Researcher: This site on a BolA family transcriptional regulator from Gammaproteobacteria mixes charged, polar and greasy side chains across helices, strands and loops. How can a nanobody cover the greasy parts while repaying the polar groups for the water they lose?

The target sequence is: MDPQQIEAILNDNLPLSFVKADGDGSHFQVIAVGDCFDGVSRIKKQKMIYGPLQEHISSGALHALTIKTFTEAQWQKDKKLMFPDLG

The starting nanobody is: QVQLQESGGGLVQAGDSLRLSCAASGRTSSIDTMGWFRQAPGKEREFVAASGFLTFYADSVKGRFTISRNNAKNTVYLQMNSLKPEDTAVYYCVASETIFFNGPDNPEKYPYWGQGTQVTVSS

The two are predicted to dock like this:
């Protein structure tokens, strides 16, 4: 898989304001921003990300995910400190 | 920002059992996977077991070792039964923020490592 495939799937399935995936083809880090995560448990937020990717997990194309989720407010507060390359 | 502390190592006879524990402290809320690697003298680090979204075992320990977790205590355990001299190694607790669906055996995917506990199995 490539990062753009992951980003497209997540944008099609979740009301995100921003998504970024980076990886080596089978192990990916995902940053997802949206108010759909507000008040949601960590486990449920993770399922919201890997659920749409289940076909690629089952096929063996996706081996591992590191998932970071933010509400819009959290993202505006934290983005420059945590992810300076994203602007 | 995650510290791991192993315990339960020691000297035992072949055929004995031993239980290792590892407690995590610090920013543990982001940890998805905890597990164990081992290193015998003069050898590369070897994957033993991991517990997270799925549970994984190295082929060499399947049926003899059992990994378990107490998430409320941020603690992982390794129950080692039917120990063999080949199991002699330093056992390292590991942790990662990564959810593994496959291939948990790459040590570079674990940013957090304990100091290790010695297990010695004499014949």
């Amino acid at each position: 898989m490539d990062p753009q495939q992951i980003e497209a799937i997540l944008n099609d399935n979740l009301p995100l304001s921003f998504v970024k995936a980076d990886g080596d083809g089978s192990h990916f880090q995902v940053i997802a921003v949206g108010d759909c995560f507000d008040g949601v448990s960590r486990i449920k937020k993770q399922k919201m990300i890997y659920g749409p990717l289940q076909e690629h997990i089952s096929s063996g194309a996706l081996h591992a995910l590191t998932i970071k989720t933010f509400t819009e407010a959290q993202w505006q507060k934290d983005k420059k400190l945590m992810f300076p390359d994203l602007g | 920002q995650v510290q791991l502390q192993e315990s339960g190592g020691g000297l035992v006879q072949a055929g004995d059992s031993l239980r290792l524990s590892c407690a995590a402290s610090g920013r543990t809320s982001s940890i998805d996977t905890m597990g164990w690697f081992r290193q015998a003298p003069g050898k590369e680090r070897e994957f033993v077991a991991a517990s997270g979204f799925l549970t994984f075992y190295a082929d060499s320990v399947k049926g003899r070792f059992t990994i378990s977790r107490n998430n409320a205590k941020n603690t992982v355990y390794l129950q080692m039964n039917s120990l063999k001299p080949e199991d002699t190694a330093v056992y390292y607790c590991v942790a990662s923020e990564t959810i593994f669906f496959n291939g948990p055996d790459n040590p570079e995917k674990y940013p957090y490592w304990g100091q290790g506990t010695q297990v010695t199995v004499s014949s």

Modeller: The structures here are computed, so every effect on binding is a prediction rather than a measurement. Numbering runs sequentially along each chain, without an antibody scheme.

At the start, the binder's CDR1 residues S29, S30 and D32 gather around the target's helical R42, and F53 in CDR2 rests against the target's Y50. CDR3 residues 98 to 102 follow the target from H63 to T66, while the binder's K109 pairs with the target's D24. Each design is compared with the baseline, the best one so far.

Researcher: What does N102→E in CDR3 do?

Modeller: Predicted binding is essentially unchanged, and the starting design remains the baseline. Like asparagine, glutamate lies against the target's H63 and shares a main-chain hydrogen bond with it. The new charge finds no partner, and the binder's F101 loses touch with the target's Y50.

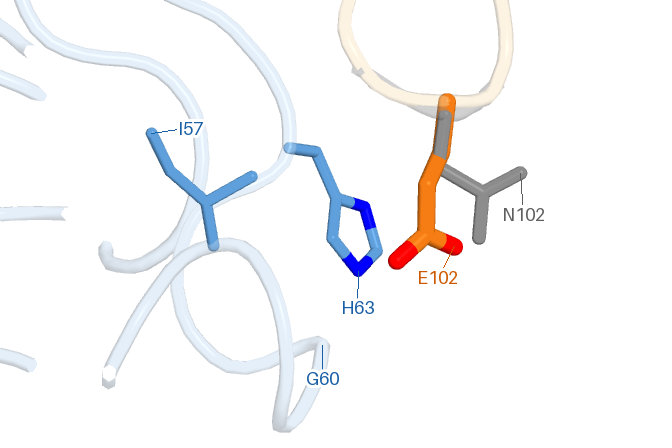
The N102→E edit near target I57, G60 and H63, with the old side chain gray, the new one orange and target residues blue. The close-ups each come from a single predicted structure, whose polar contacts are dashed; the discussion ignores those that don't recur across predictions.

Researcher: What about F53→Y in CDR2 together with F100→Y in CDR3?

Modeller: The modelled interface improves, and both edits enter the baseline. The rings keep their target partners, Y50 for position 53 and A64 for position 100. Elsewhere, the binder's I99 reaches Y50 and its D105 hydrogen-bonds to the target's H27. The binder's N102 loses its main-chain bond, and K109 lets go of the target's D24 and H27. Tyrosine may suit these sites by keeping the ring while adding a water-friendly hydroxyl, but this design cannot separate the edits.

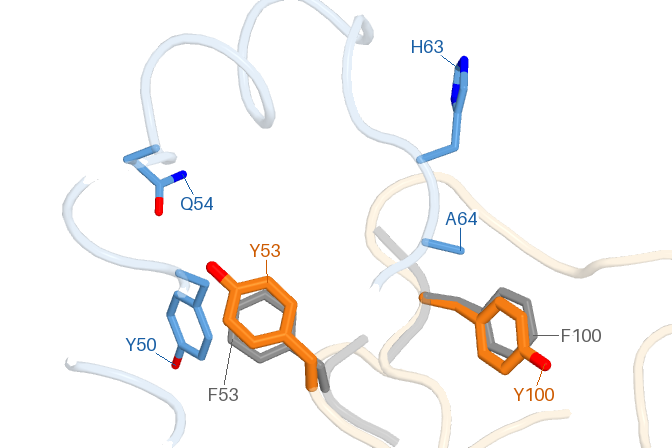
F53→Y and F100→Y with target Y50, Q54, H63 and A64.

Researcher: And I99→E with F101→L, both in CDR3?

Modeller: Predicted binding is reduced, so neither is kept. E99 retains the main-chain bond to the target's L65 and the contact with Y50, but hydrogen-bonds to Q46 where isoleucine nestled against it. L101 still touches the target's Y50, I57 and L62, but loses phenylalanine's packing against H63, A64 and L65. The binder's S29 and S30 also release the target's R42, and the binder's R69 comes near that like charge. Poorer nonpolar coverage is a plausible cause, and either edit could contribute.

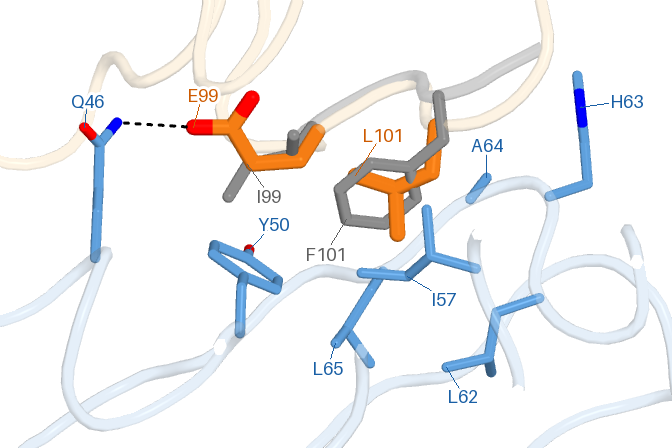
I99→E and F101→L with target Q46, Y50, I57 and L62 to L65.

Researcher: How does S29→Q in CDR1 fare alongside F101→L?

Modeller: This is expected to be a much weaker binder, and the baseline stands. S29 had a backbone hydrogen bond to the target's R42, and F101 lay among the target's Y50, I57 and L62 to L65. The new design has no reliable placement on the target, so I cannot describe new contacts or divide the blame.

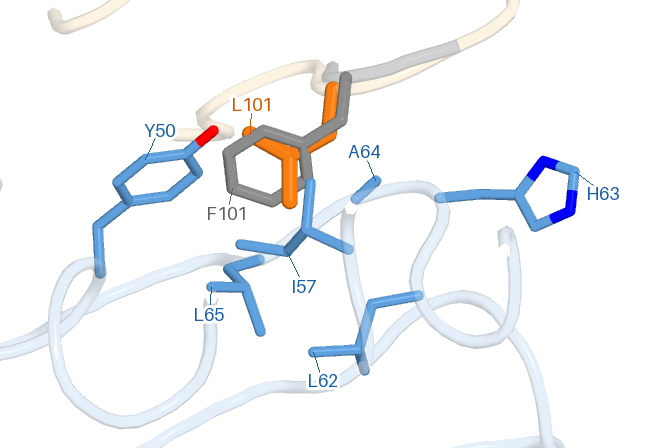
F101→L with target Y50, I57 and L62 to L65.

Researcher: What happens with S30→D in CDR1?

Modeller: Predicted binding stays about level, and serine is retained. Aspartate preserves the backbone hydrogen bond to the target's R42 and adds a salt bridge to it. That arginine already pairs with the binder's D32, so another acid may barely repay the cost of shedding water.

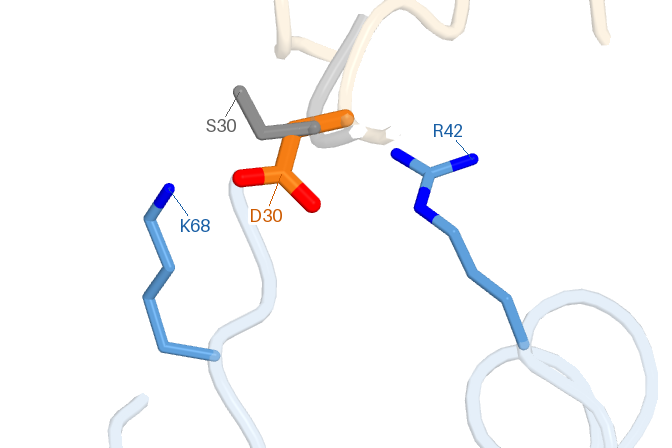
S30→D with target R42 and K68.

Researcher: And G103→S in CDR3?

Modeller: The modelled interface improves, making this the baseline. Glycine had no steady contact, and serine only grazes the target's H63. However, the binder's N102 regains its main-chain bond to H63, and K109 regains its salt bridge to the target's D24, while the binder's D105 leaves the target's H27. Serine allows fewer backbone shapes than glycine, so it may help by steadying the loop.

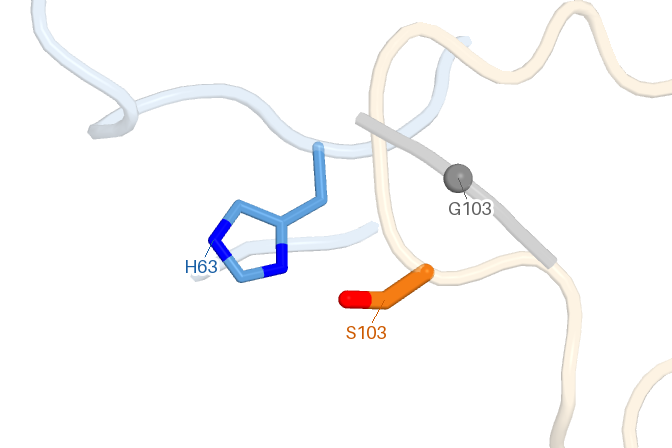
G103→S beside target H63.

Researcher: What if CDR2 goes back with Y53→F?

Modeller: There is no appreciable change in predicted binding, and Y53 stays. Either ring lies against the target's Y50, though the binder's I99 loses that contact here. The hydroxyl seems dispensable. This points to F100→Y as the useful part of the earlier pair, although the baseline has since changed.

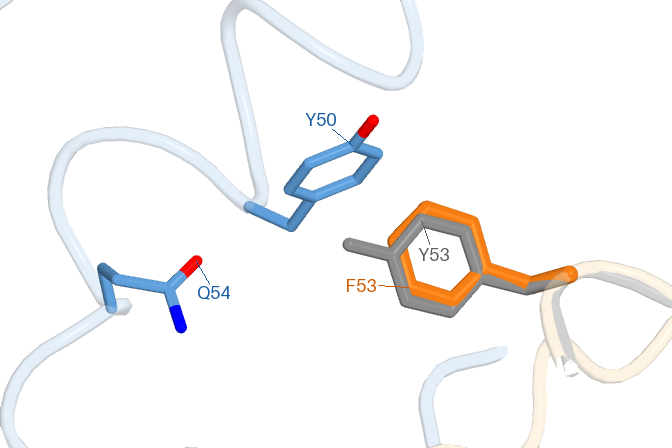
Y53→F with target Y50 and Q54.

Researcher: How about D32→F in CDR1?

Modeller: The modelled interface deteriorates, so D32 remains. Aspartate forms a salt bridge with the target's R42 and a hydrogen bond with Q46, whereas phenylalanine merely leans on Q46. The binder's N102 gains a hydrogen bond to the target's H63, but K109 loses its salt bridge. A ring probably serves this charged, polar stretch of helix less well than an acid does.

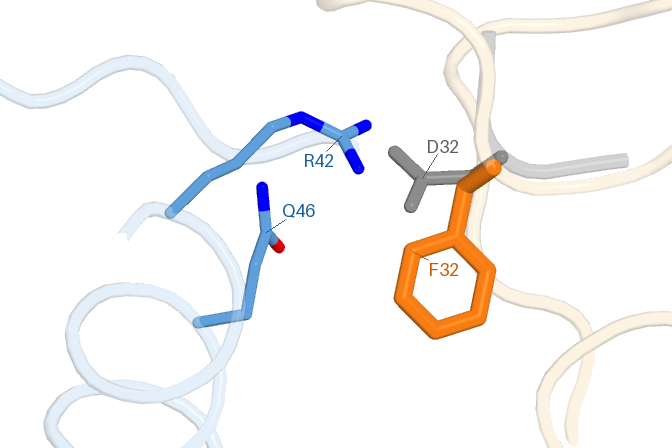
D32→F with target R42 and Q46.

Researcher: What comes of D32→E in CDR1 with I99→Q in CDR3?

Modeller: Predicted binding is sharply reduced, and both are dropped. E32 keeps aspartate's links to the target's R42 and Q46 and adds a hydrogen bond to Y50. Q99 holds on to the target's L65 and Y50 but no longer sits against Q46. The binder's I31 and Y53 gain hydrogen bonds, yet K109 loses its salt bridge and the binder's R69 approaches the target's R42. The longer acid, the loss of a hydrophobic side chain, or both may be responsible. Extra hydrogen bonds do not ensure a better design.

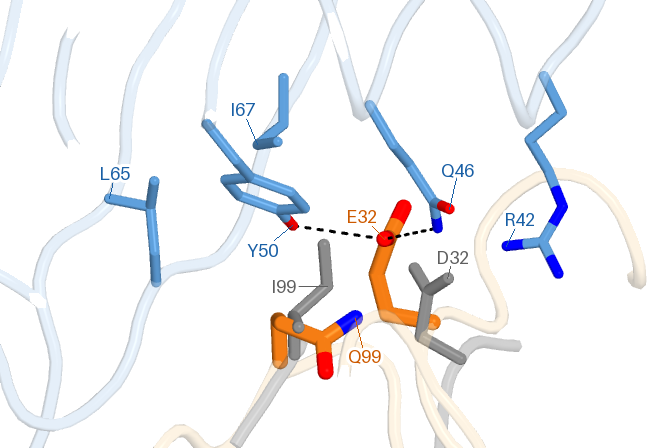
D32→E and I99→Q with target R42, Q46, Y50, L65 and I67.

Researcher: And F101→R in CDR3?

Modeller: A far weaker binder is expected, so phenylalanine stays. Its ring spans the target's Y50, I57, H63, A64 and L65, and its backbone bonds to H63. With arginine, the model cannot settle on a bound arrangement. A flexible, charged side chain is probably a poor substitute for a flat ring on this largely nonpolar patch.

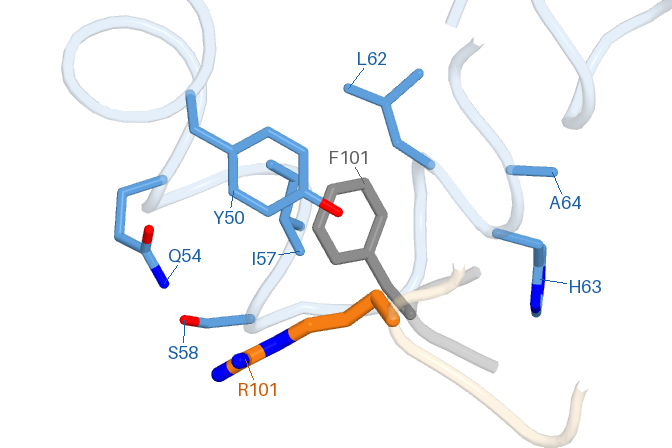
F101→R with target Y50, Q54, I57, H63 and A64.

Researcher: What does N102→Q in CDR3 give?

Modeller: Predicted binding is improved, and Q102 joins the baseline. Both amides rest against the target's H63 and share the same main-chain bond with it, so the contacts do not explain the gain. Length alone is a doubtful explanation, since the similarly sized glutamate made no difference in the starting design.

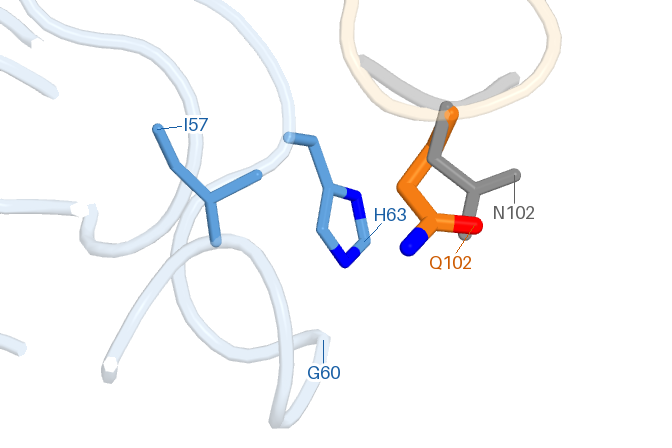
N102→Q with target I57, G60 and H63.

Researcher: What about I99→P in CDR3?

Modeller: The modelled interface deteriorates severely, and I99 is retained. Isoleucine fits against the target's Q46 and Y50 while its backbone pairs with L65. The proline design yields no trustworthy complex. Proline lacks an amide hydrogen and restricts the backbone, which could spoil pairing with the target strand, besides removing the branched side chain.

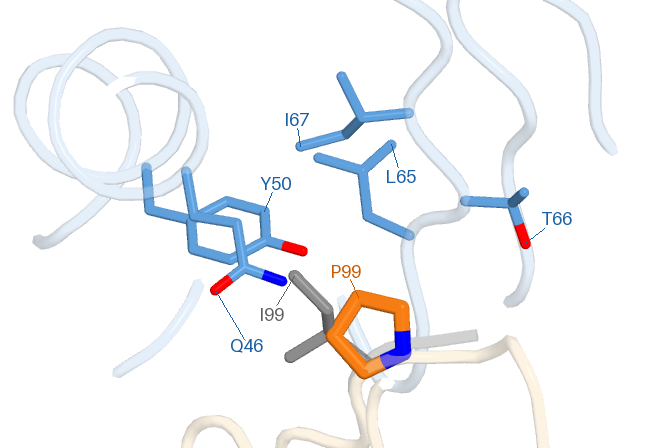
I99→P with target Q46, Y50 and L65 to I67.

Researcher: And Q102→P in the same loop?

Modeller: Predicted binding is greatly reduced, leaving the baseline as it is. Asparagine, glutamate and glutamine can all make the main-chain bond to the target's H63, but with proline the binder's position becomes uncertain. I infer that this site tolerates side-chain changes more readily than a constrained backbone that cannot donate a hydrogen bond.

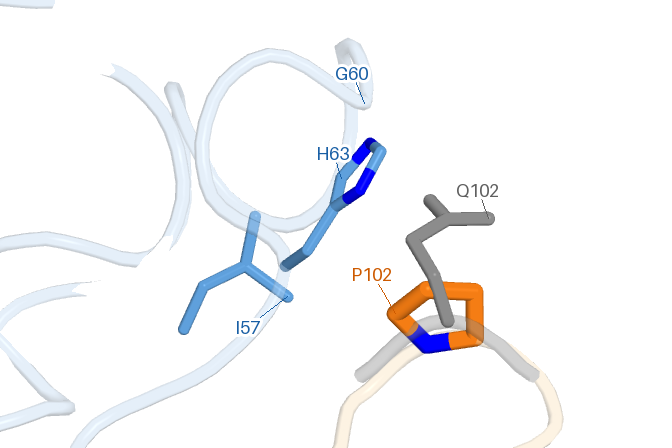
Q102→P with target I57, G60 and H63.

Researcher: How does Y53→R in CDR2 turn out?

Modeller: It leaves predicted binding much the same, and tyrosine stays. Arginine lies along the target's Y50, as tyrosine does, and adds a hydrogen bond to it. Phenylalanine, tyrosine and arginine all offer a flat group, which may be enough here.

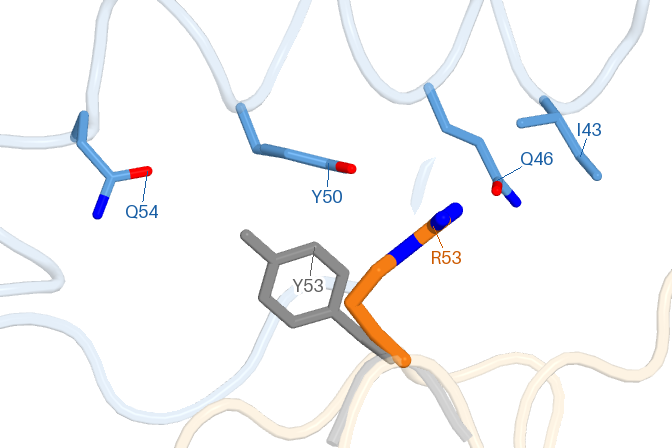
Y53→R with target I43, Q46, Y50 and Q54.

Researcher: What is the effect of I99→N in CDR3?

Modeller: This design is expected to bind far more weakly and is set aside. Asparagine keeps the main-chain bond to the target's L65, touches Y50 and even hydrogen-bonds to it. It loses isoleucine's contact with Q46, and the binder's K109 parts from the target's D24. Backbone pairing is thus apparently insufficient without hydrophobic bulk, a reading that also fits the designs carrying glutamate or glutamine here.

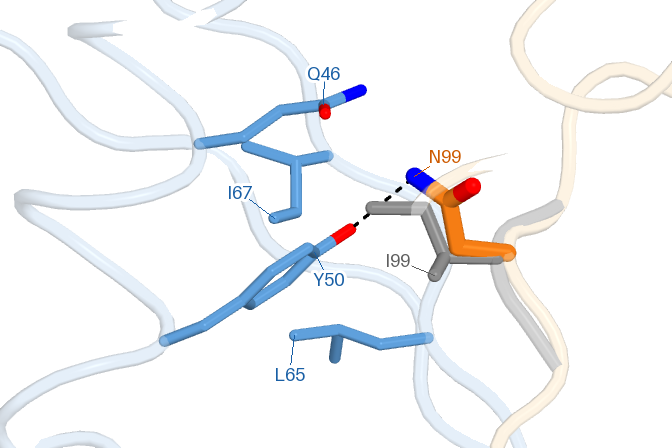
I99→N with target Q46, Y50, L65 and I67.

Researcher: And S30→T in CDR1?

Modeller: Predicted binding is effectively unchanged, so S30 remains. Threonine makes the same backbone hydrogen bond to the target's R42. Serine, aspartate and threonine perform alike, probably because that bond does not depend on their side chains.

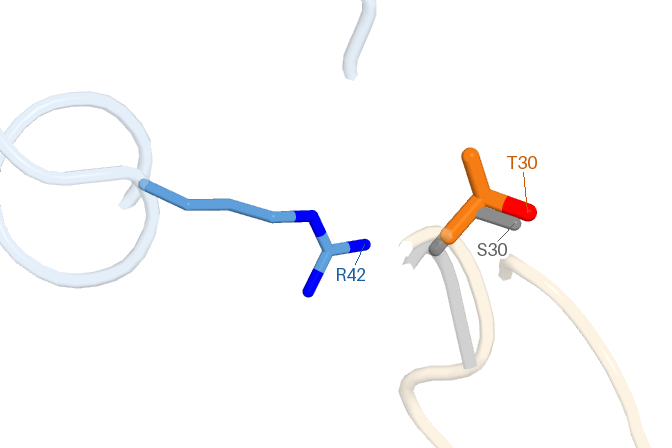
S30→T beside target R42.

Researcher: What does F101→L do on its own?

Modeller: The modelled interface deteriorates drastically, and F101 stays. Phenylalanine covers the target's Y50, I57 and H63 to L65, whereas the leucine design has no dependable bound structure. Being hydrophobic seems insufficient without the ring's breadth. This edit could account for the large loss alongside S29→Q, leaving that edit's own effect unknown. The contacts do not explain why the loss was milder alongside I99→E, on an earlier baseline.

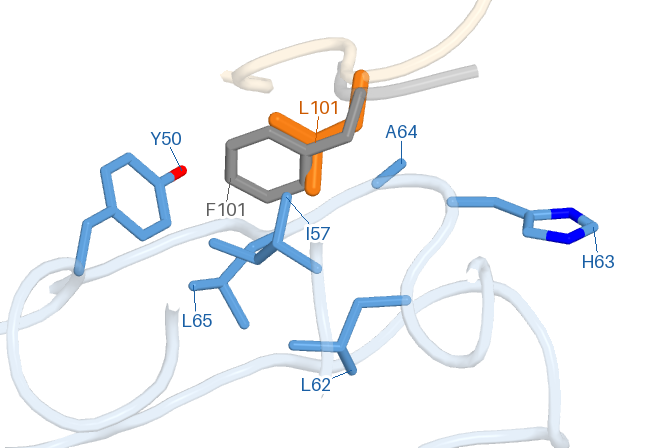
F101→L with target Y50, I57 and L62 to L65.

Researcher: Which design comes out best overall?

Modeller: The one carrying F53→Y, F100→Y, N102→Q and G103→S. Its interface is modelled with confidence, and its predicted binding is greatly improved over the start.

Its sequence is: QVQLQESGGGLVQAGDSLRLSCAASGRTSSIDTMGWFRQAPGKEREFVAASGYLTFYADSVKGRFTISRNNAKNTVYLQMNSLKPEDTAVYYCVASETIYFQSPDNPEKYPYWGQGTQVTVSS

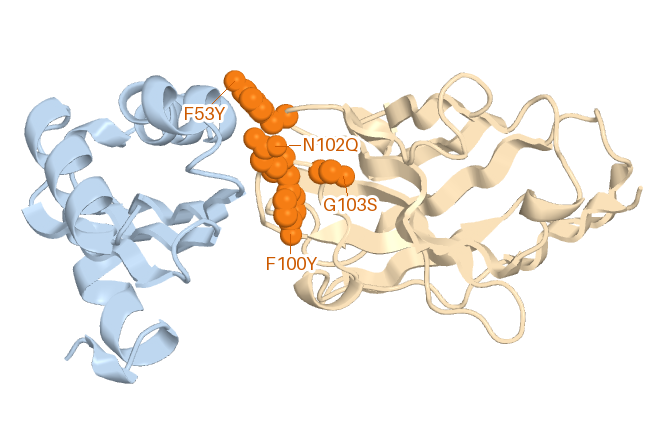
The whole final complex, with the target pale blue, the binder pale orange and side chains that differ from the start as orange spheres.

Researcher: So what does this target want from a binder?

Modeller: The predictions favor a CDR3 whose backbone pairs with the target's H63 and L65, with hydrophobic isoleucine at binder position 99 against Q46 and Y50, and phenylalanine at 101 across the patch around Y50, I57 and L65. They also favor tyrosine at 100 over the target's A64, glutamine at 102 beside H63, and serine over glycine at 103. In CDR1, they favor aspartate at 32 facing the target's R42 and Q46. Binder positions 30 and 53 are more forgiving, accepting small polar and flat-ended side chains respectively.

They argue against proline at 99 or 102, polar replacements at 99, leucine or arginine at 101, and trading the acid at 32 for a ring. Added hydrogen bonds or salt bridges bring no reliable predicted gain, so preserving nonpolar fit and backbone pairing comes first.